Designing a minibinder for a putative restriction endonuclease domain

The target is a putative restriction endonuclease domain-containing protein from Pseudomonadota: MADPQPAGMTAEAYLAWEAEQPLKHEFVAGEIFAMGGASDRHVTVTLNVASALRQQLRGGGCRTYMADMKVRVAAADAFFYPDVLVTCDPADHQRSQHKEAPCLVVEVLSPSTAAYDRGAKFAAYRKLPSLREYLLIDPEIGSLELYRADGQGHWVLYPHEAHEEVVLASLEARLIGAEVFEDAPPGPEPR

The starting binder has 63 residues: MDEEEKKLLGRPDRVVFDDDKVFFYKKDENGNEKVIFEMEAKDFDGDIIRVLLKNKSKLKRER

Structure prediction before any mutation:
């Protein structure tokens, strides 16, 4: 049984502590949050996205990770486990336990996290200087919500319906909605 | 923003996040884009996006 952590746990203490835990935890400004399991549909959409990006980015300088790779957002004092991330920074290729410079983060929404991922989590991710695009996929309503940095201090949402093609300008890549939702059709979660 | 306002606004074509404000844009039938709503960033709730995006694009529904 691990001892209680002091209030305001540091990022360094979090990394050491979390490496010994049986479950993954996200970290925000001294607080830790245990991560639960994902549904079949959530995992399937994540796989479809990661597979498509892996195929399109093969042989280049960008690497795709899914599920188990942390992203550090230093300016937010945070560590997250995004569903998919892409980093093209050679320094990240030398970091084994977390990435610091993703250009794309993808989150697949669940009902319990959707407002957070659209709100405060997005606000935290915007503090990454490297981040160019943030993609939210909502299987319940069938949306692909692409947020793109405009290079002038703004972020712009380009909403897409489930059948549309999403162009990821930062990567010269694209996601086809029908492929994202393959074997994972949009709609209310089964009870 | 209340439920009636969300329904009246429909589906935005673009949403722009500034430090202080969030701006909601929609294209008219001539392709001109204009701000249809704005709010303080501190008042923004991510559920607003979910509700607005449940509305379908009118032009695509007519195909």
């Amino acid at each position: 049984m691990a001892d209680p952590q002091p209030a305001g746990m540091t990022a360094e203490a979090y990394l050491a502590w979390e490496a010994e835990q049986p479950l993954k935890h996200e970290f925000v400004a001294g607080e830790i949050f245990a991560m639960g399991g994902a549904s079949d549909r959530h995992v399937t959409v994540t796989l479809n996205v990661a597979s498509a990006l892996r195929q399109q980015l093969r042989g280049g300088g960008c690497r795709t990770y899914m599920a188990d790779m942390k992203v550090r957002v230093a300016a937010a004092d945070a560590f997250f486990y995004p569903d998919v991330l892409v980093t093209c920074d050679p320094a990240d290729h030398q970091r084994s336990q977390h990435k610091e410079a993703p250009c794309l983060v993808v989150e697949v929404l669940s009902p319990s996290t959707a407002a957070y991922d659209r709100g405060a989590k997005f606000a935290a991710y915007r503090k990454l200087p490297s981040l160019r695009e943030y993609l939210l996929i909502d299987p319940e309503i069938g949306s692909l919500e692409l947020y793109r940095a405009d290079g002038q201090g703004h972020w712009v949402l380009y909403p897409h319906e489930a059948h549309e093609e999403v162009v990821l300008a930062s990567l010269e890549a694209r996601l086809i909605g029908a492929e994202v939702f393959e074997d994972a059709p949009p709609g209310p979660e089964p009870r | 923003m209340d439920e009636e306002e969300k329904k009246l606004l429909g589906r935005p074509d673009r949403v722009v996040f500034d430090d202080d404000k969030v701006f909601f844009y929609k294209k008219d039938e001539n392709g001109n884009e204009k701000v249809i709503f704005e709010m303080e960033a501190k008042d923004f709730d991510g559920d607003i996006i979910r509700v607005l995006l449940k509305n379908k694009s009118k032009l695509k529904r007519e195909r």

The site centers on a target strand running from Trp155 to Glu161. The binder's first strand pairs with it, while the binder's second helix lies across target Arg118, Ile141, Glu145 and Pro159. Residues numbered above 100 always belong to the target.

All structures and binding outcomes here are predicted by computation, and none is measured. Each variant is made from, and compared with, the best design so far, called the parent sequence.

1. Binder Phe17 rests against target Phe122, Tyr147 and Trp155, and shares a backbone hydrogen bond with Trp155. What does F17G do? Result: The variant is expected to be a much weaker binder, with no reliable placement on the target. Glycine probably leaves the aromatic cluster unfilled and loosens the pairing strand.

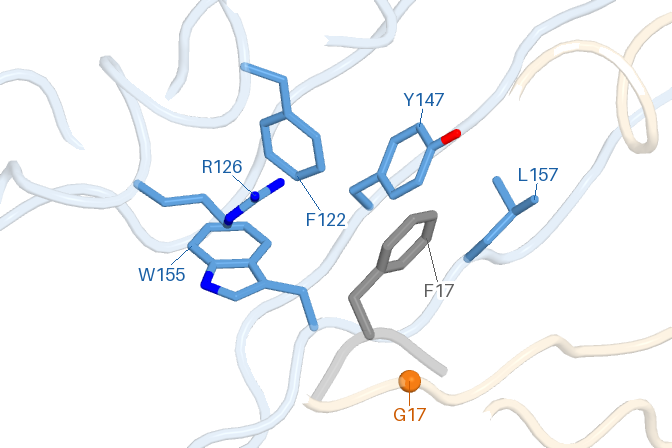
F17G near target Phe122, Tyr147 and Trp155, with the old side chain in gray, the new residue in orange and target residues in blue. Dashes in these pictures mark polar contacts in a single prediction; a bond that most other predictions lack is treated as absent in the text.

2. Binder Arg50, on the second helix, lies against target Arg118 and Ile141. What follows when R50E reverses its charge? Result: Much weaker binding is predicted, and no clear pose emerges. An acid might seem to suit Arg118, so simple charge pairing is apparently a poor guide here.

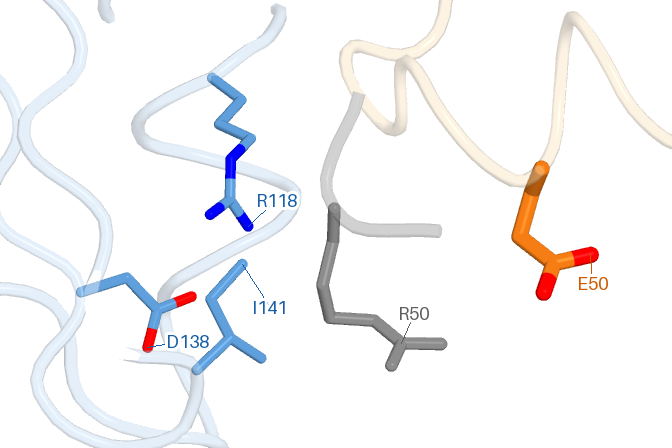
R50E overlaid on the parent's pose, with target Arg118, Asp138 and Ile141.

3. Binder Phe44, in a loop, grazes target Arg118, and helix residue Leu53 meets Glu145 and Pro159. How does F44I+L53F fare? Result: It is expected to be a weaker binder. Ile44 still grazes Arg118, while Phe53 touches Ser143, Pro159, His160 and Glu161. The binder shifts, gaining a hydrogen bond from its Asp19 backbone to Arg126, but its Val16, Ile49 and Arg50 lose Val156, Leu157 and Arg118, respectively. The larger ring may displace useful packing, though either edit could be responsible.

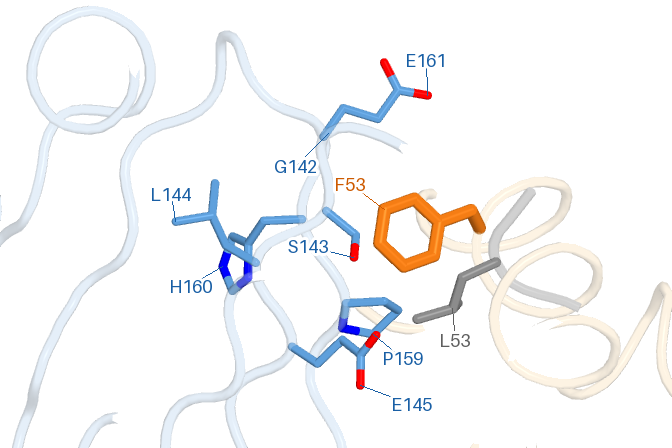
L53F with target Ser143, Glu145, Pro159, His160 and Glu161.

4. Binder Ile49 sits on the helix against target Arg118 and Leu157. What is the effect of I49K? Result: A much weaker binder is expected, without a dependable pose. Lysine likely brings a positive charge into nonpolar packing, close to the already positive Arg118.

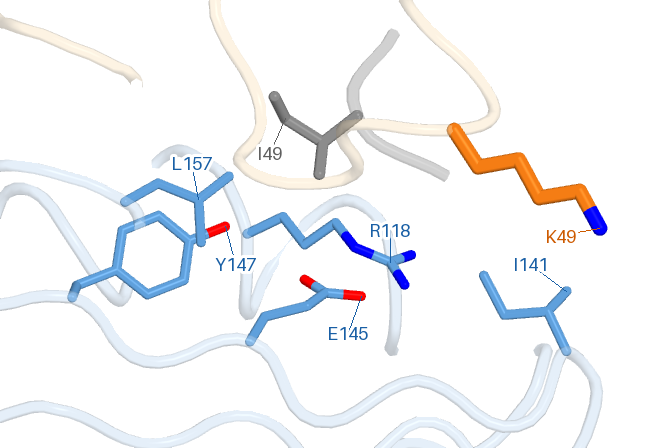
I49K overlaid on the parent's pose, with target Arg118, Glu145 and Leu157.

5. Binder Phe17 occupies the target's aromatic cluster, and its neighbor Asp18 touches His154. What happens with F17R+D18P? Result: This variant is expected to be a much weaker binder, and its position is unresolved. Arginine replaces the ring with a charge, and proline tends to disrupt strands, so both may contribute.

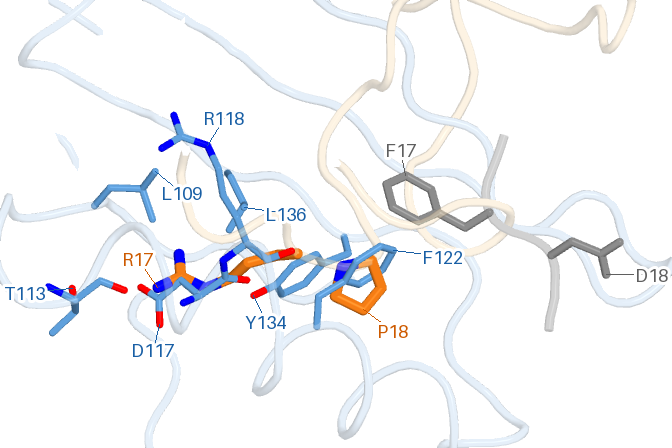
F17R+D18P overlaid on the parent's pose, with target Asp117, Arg118, Phe122 and Tyr134.

6. Binder Asp18 contacts target His154, and Arg50 contacts Arg118 and Ile141. What if D18G+R50G removes both side chains? Result: Predicted binding is much weaker, with no settled pose. Besides giving up packing, the glycines may make both strand and helix too flexible.

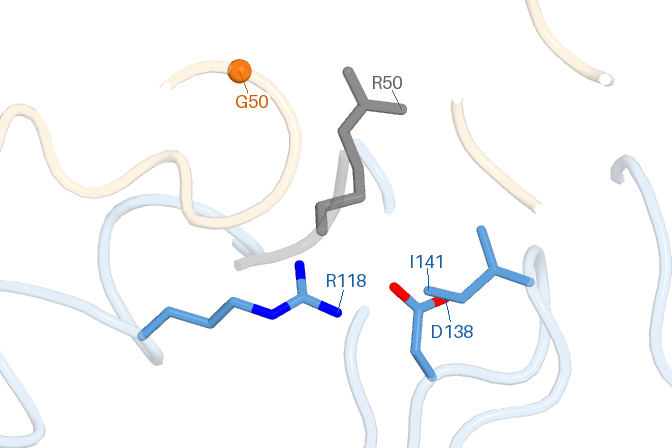
R50G overlaid on the parent's pose, with target Arg118, Asp138 and Ile141.

7. On the binder helix, Ile49 touches target Arg118 and Leu157, and Leu53 touches Glu145 and Pro159. Where does I49L+L53P lead? Result: The variant is expected to be a weaker binder and cannot be placed reliably. Proline, which interrupts a helix's hydrogen bonds, is a plausible cause, but it is not tested alone.

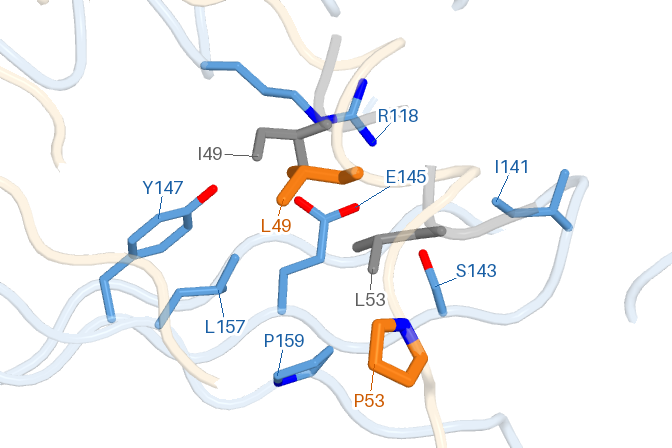
I49L+L53P with target Arg118, Glu145, Leu157 and Pro159.

8. Binder Val15 meets target Leu157 through both packing and a backbone hydrogen bond, while Phe44 brushes Arg118. What comes of V15L+F44S? Result: Binding is expected to be much weaker, and the pose is uncertain. Leucine favors strands less than valine does, and serine removes a large nonpolar group; either could unsettle the binding face.

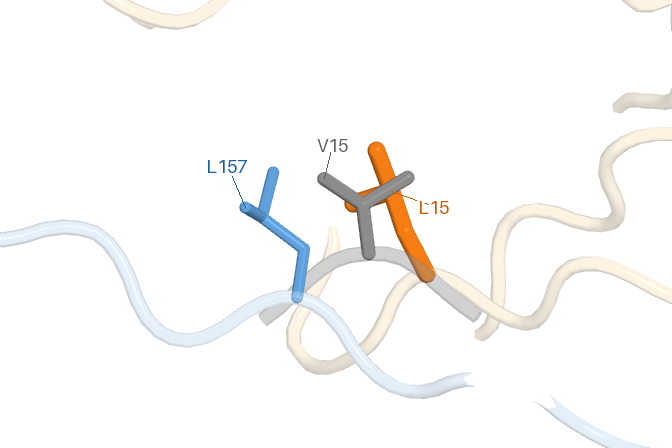
V15L beside target Leu157.

9. Binder Arg50 reaches target Arg118 and Ile141 with a long side chain. How does the short, nonpolar replacement R50V compare? Result: It is expected to be a much weaker binder, lacking a clear pose. Valine may fall short of these partners, and it suits helices poorly.

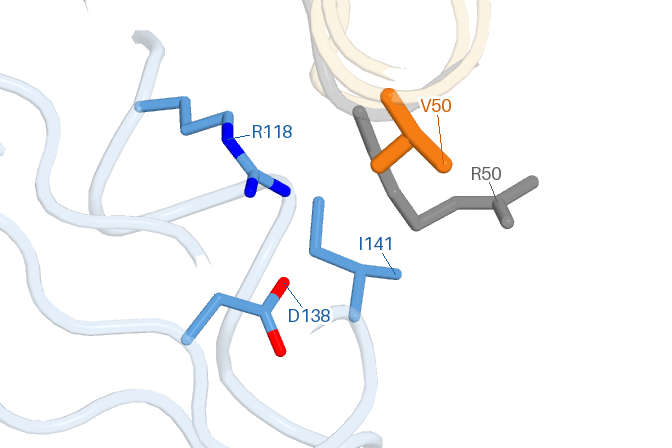
R50V with target Arg118, Asp138 and Ile141.

10. Binder Phe17 lies among the target's aromatic rings, and Arg50 beside Arg118 and Ile141. What does F17K+R50L do? Result: A much weaker binder is predicted, with no trustworthy placement. Both positions have already proved sensitive to single edits, so losing either the ring or the arginine could explain it.

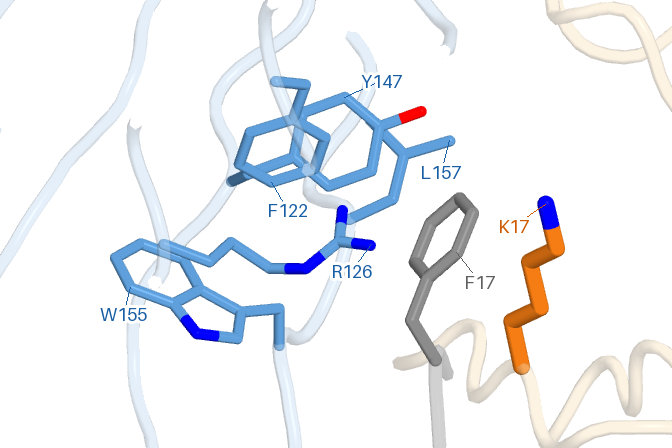
F17K with target Phe122, Tyr147 and Trp155.

11. Binder Phe44 makes only glancing contact with target Arg118. What happens when F44Y adds a hydroxyl? Result: The variant is expected to be a much weaker binder, and no firm pose is found. So light a contact does not explain this; perhaps the ring sits where a polar group cannot be accommodated.

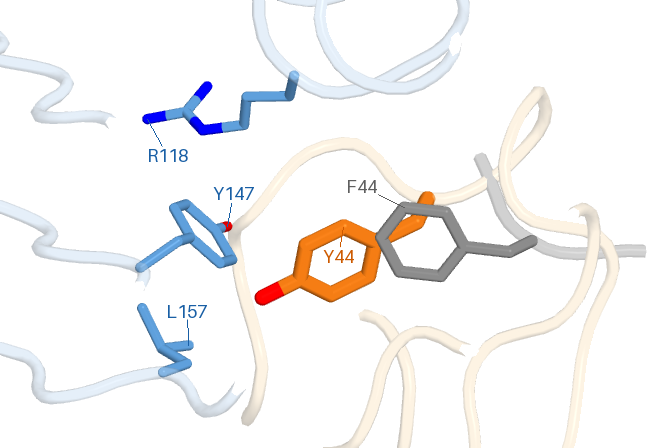
F44Y with target Arg118, Tyr147 and Leu157.

12. Binder Arg50 leans on target Arg118 and Ile141, and Leu53 on Glu145 and Pro159. How does R50Q+L53W fare? Result: Much weaker binding is expected, without a defined pose. Glutamine lacks arginine's charge and reach, and tryptophan may crowd the helix, but their effects cannot be separated.

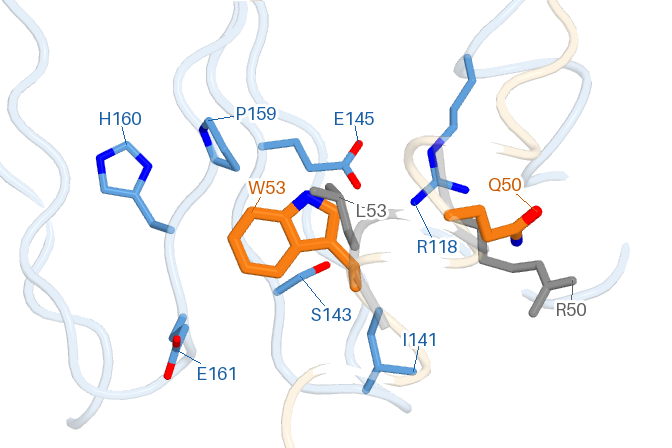
R50Q+L53W with target Arg118, Ile141, Glu145 and Pro159.

13. Binder Asp13, on the first strand, only skims target Leu157 and Pro159. What does the nonpolar edit D13I bring? Result: It is expected to be a weaker binder, and its placement is unclear. The contacts offer little explanation, though aspartate may help shape the binder itself.

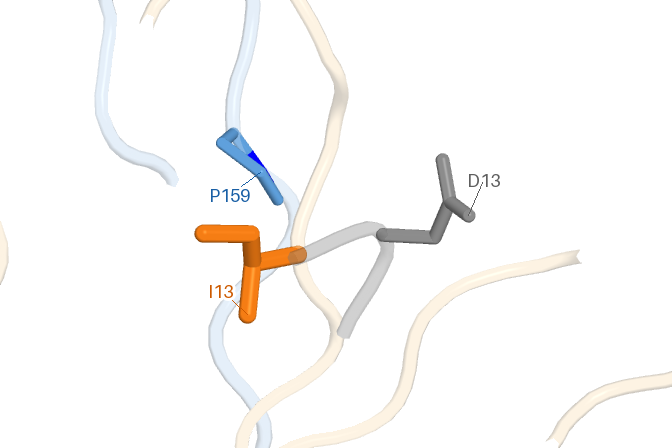
D13I overlaid on the parent's pose, beside target Pro159.

14. Binder Arg14, on the same strand, lies along target Val156 and Tyr158. What is the effect of R14K, which keeps the charge? Result: The variant is expected to be a much stronger binder and becomes the parent sequence. Lys14 touches the same residues, so the contacts do not account for the gain. Its slimmer tip may fit more easily.

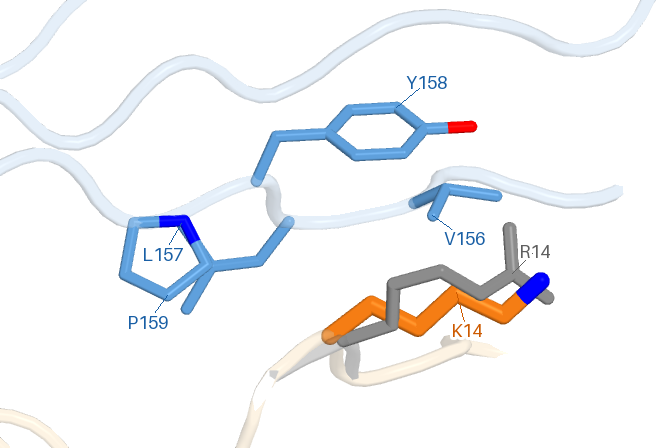
R14K with target Val156, Leu157, Tyr158 and Pro159.

15. Binder Ile49 contacts target Arg118 and Leu157, while Arg61, farther along the helix, has no lasting target contact. What follows from I49L+R61V? Result: A much weaker binder is expected. Leu49 meets Glu145 instead, and the binder moves. Its Lys56 gains a hydrogen bond to the Pro159 backbone and a salt bridge to Glu164, but its Arg11, Val16 and Arg50 lose packing against Glu161, Val156 and Arg118, respectively. Isoleucine's shape may matter, although I49L is never tested alone.

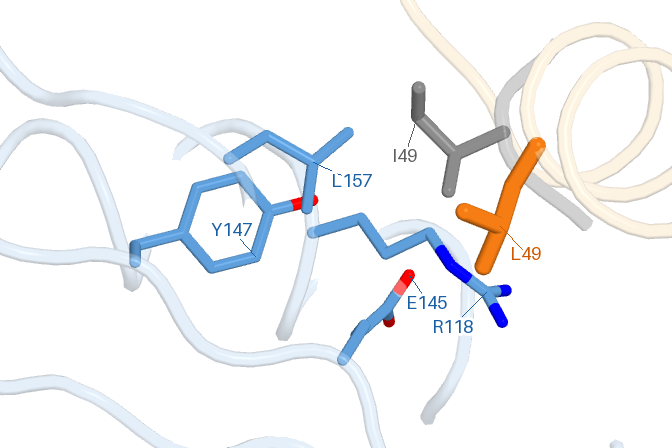
I49L with target Arg118, Glu145, Tyr147 and Leu157.

16. Binder Lys14 touches target Val156 and Tyr158, and Val15 pairs with Leu157. Where does K14E+V15I lead? Result: It is expected to be a stronger binder, and both edits enter the parent sequence. Glu14 keeps only Val156, while Ile15 retains the packing and backbone hydrogen bond with Leu157. As the pose adjusts, binder Phe17 and Phe44 reach Leu157, and Ile49 trades Arg118 for Ile141. Binder Arg11 and Val16 lose packing against Glu161 and Val156. Tighter nonpolar packing around Leu157 may explain the gain, but neither edit can take sole credit.

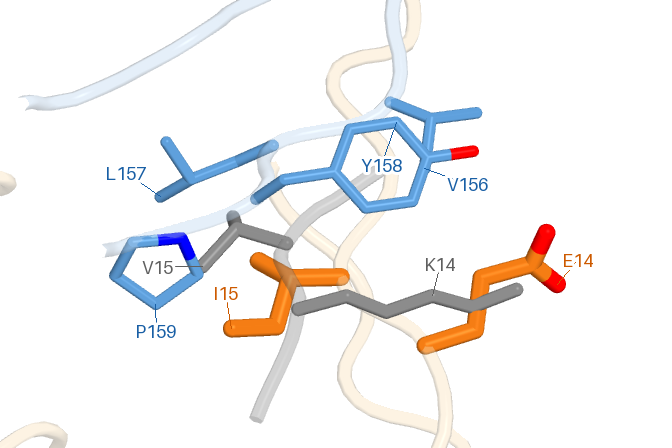
K14E+V15I with target Val156, Leu157, Tyr158 and Pro159.

17. Binder Ile49 now sits against target Ile141 and Glu145. What does I49Y do? Result: Predicted binding is much weaker, with no convincing pose. Tyrosine is probably too bulky for the space between the helix and the target.

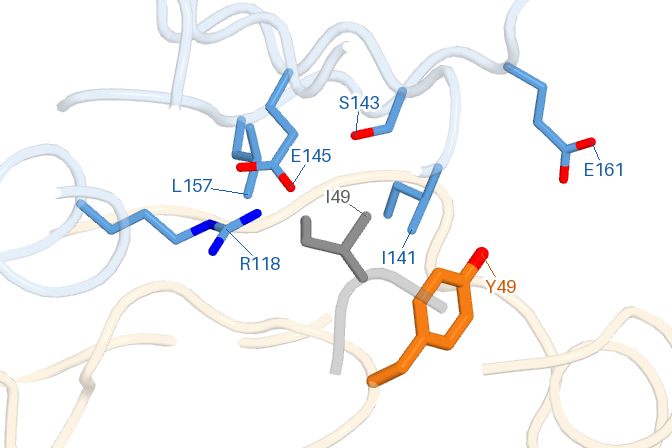
I49Y with target Arg118, Ile141, Glu145 and Leu157.

18. Binder Glu14 touches target Val156, and Arg50 touches Ile141. What if E14K+R50E reverses both charges? Result: The variant is expected to be a much weaker binder and has no reliable placement. R50E is the likelier cause, since it is harmful alone in variant 2, whereas Lys14 serves well in variant 14.

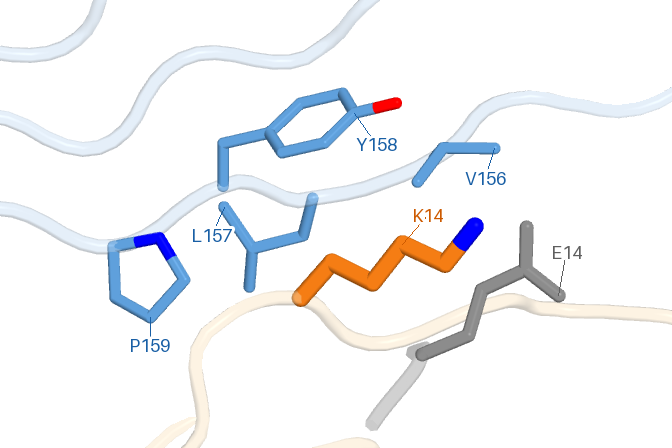
E14K with target Val156, Leu157, Tyr158 and Pro159.

The best design is variant 16, which differs from the start by R14E+V15I and is expected to be a much stronger binder than it, with a confidently modelled interface: MDEEEKKLLGRPDEIVFDDDKVFFYKKDENGNEKVIFEMEAKDFDGDIIRVLLKNKSKLKRER

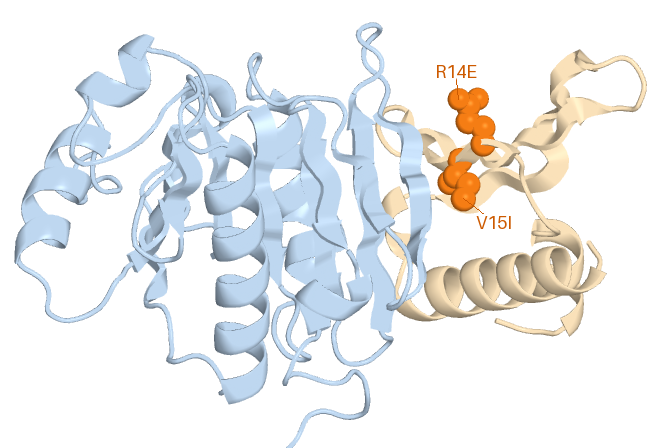
The final complex, with the target in pale blue, the binder in pale orange and the R14E+V15I side chains as orange spheres.

For this target, the predictions favor a binder strand whose positions 15 and 17 form backbone hydrogen bonds with target Leu157 and Trp155. Position 15 suits a branched, strand-forming side chain, isoleucine in the best design. Position 17 suits phenylalanine, set against target Phe122, Tyr147, Trp155 and Leu157. Position 14, beside target Val156, can carry either charge: lysine is favored over arginine, and glutamate does well alongside Ile15.

Elsewhere on the binder, the predictions favor Phe44 against target Leu157, Ile49 and Arg50 against Ile141, and Leu53 over Pro159. At the edge, binder Lys56 and Lys60 form modelled salt bridges with target Glu164 and Glu161. The predictions disfavor removing the ring at 17, adding a hydroxyl at 44, placing lysine or tyrosine at 49, replacing Arg50, or putting isoleucine at 13. Proline in the strand or helix and large rings at 53 also look unfavorable, though that evidence comes only from paired edits.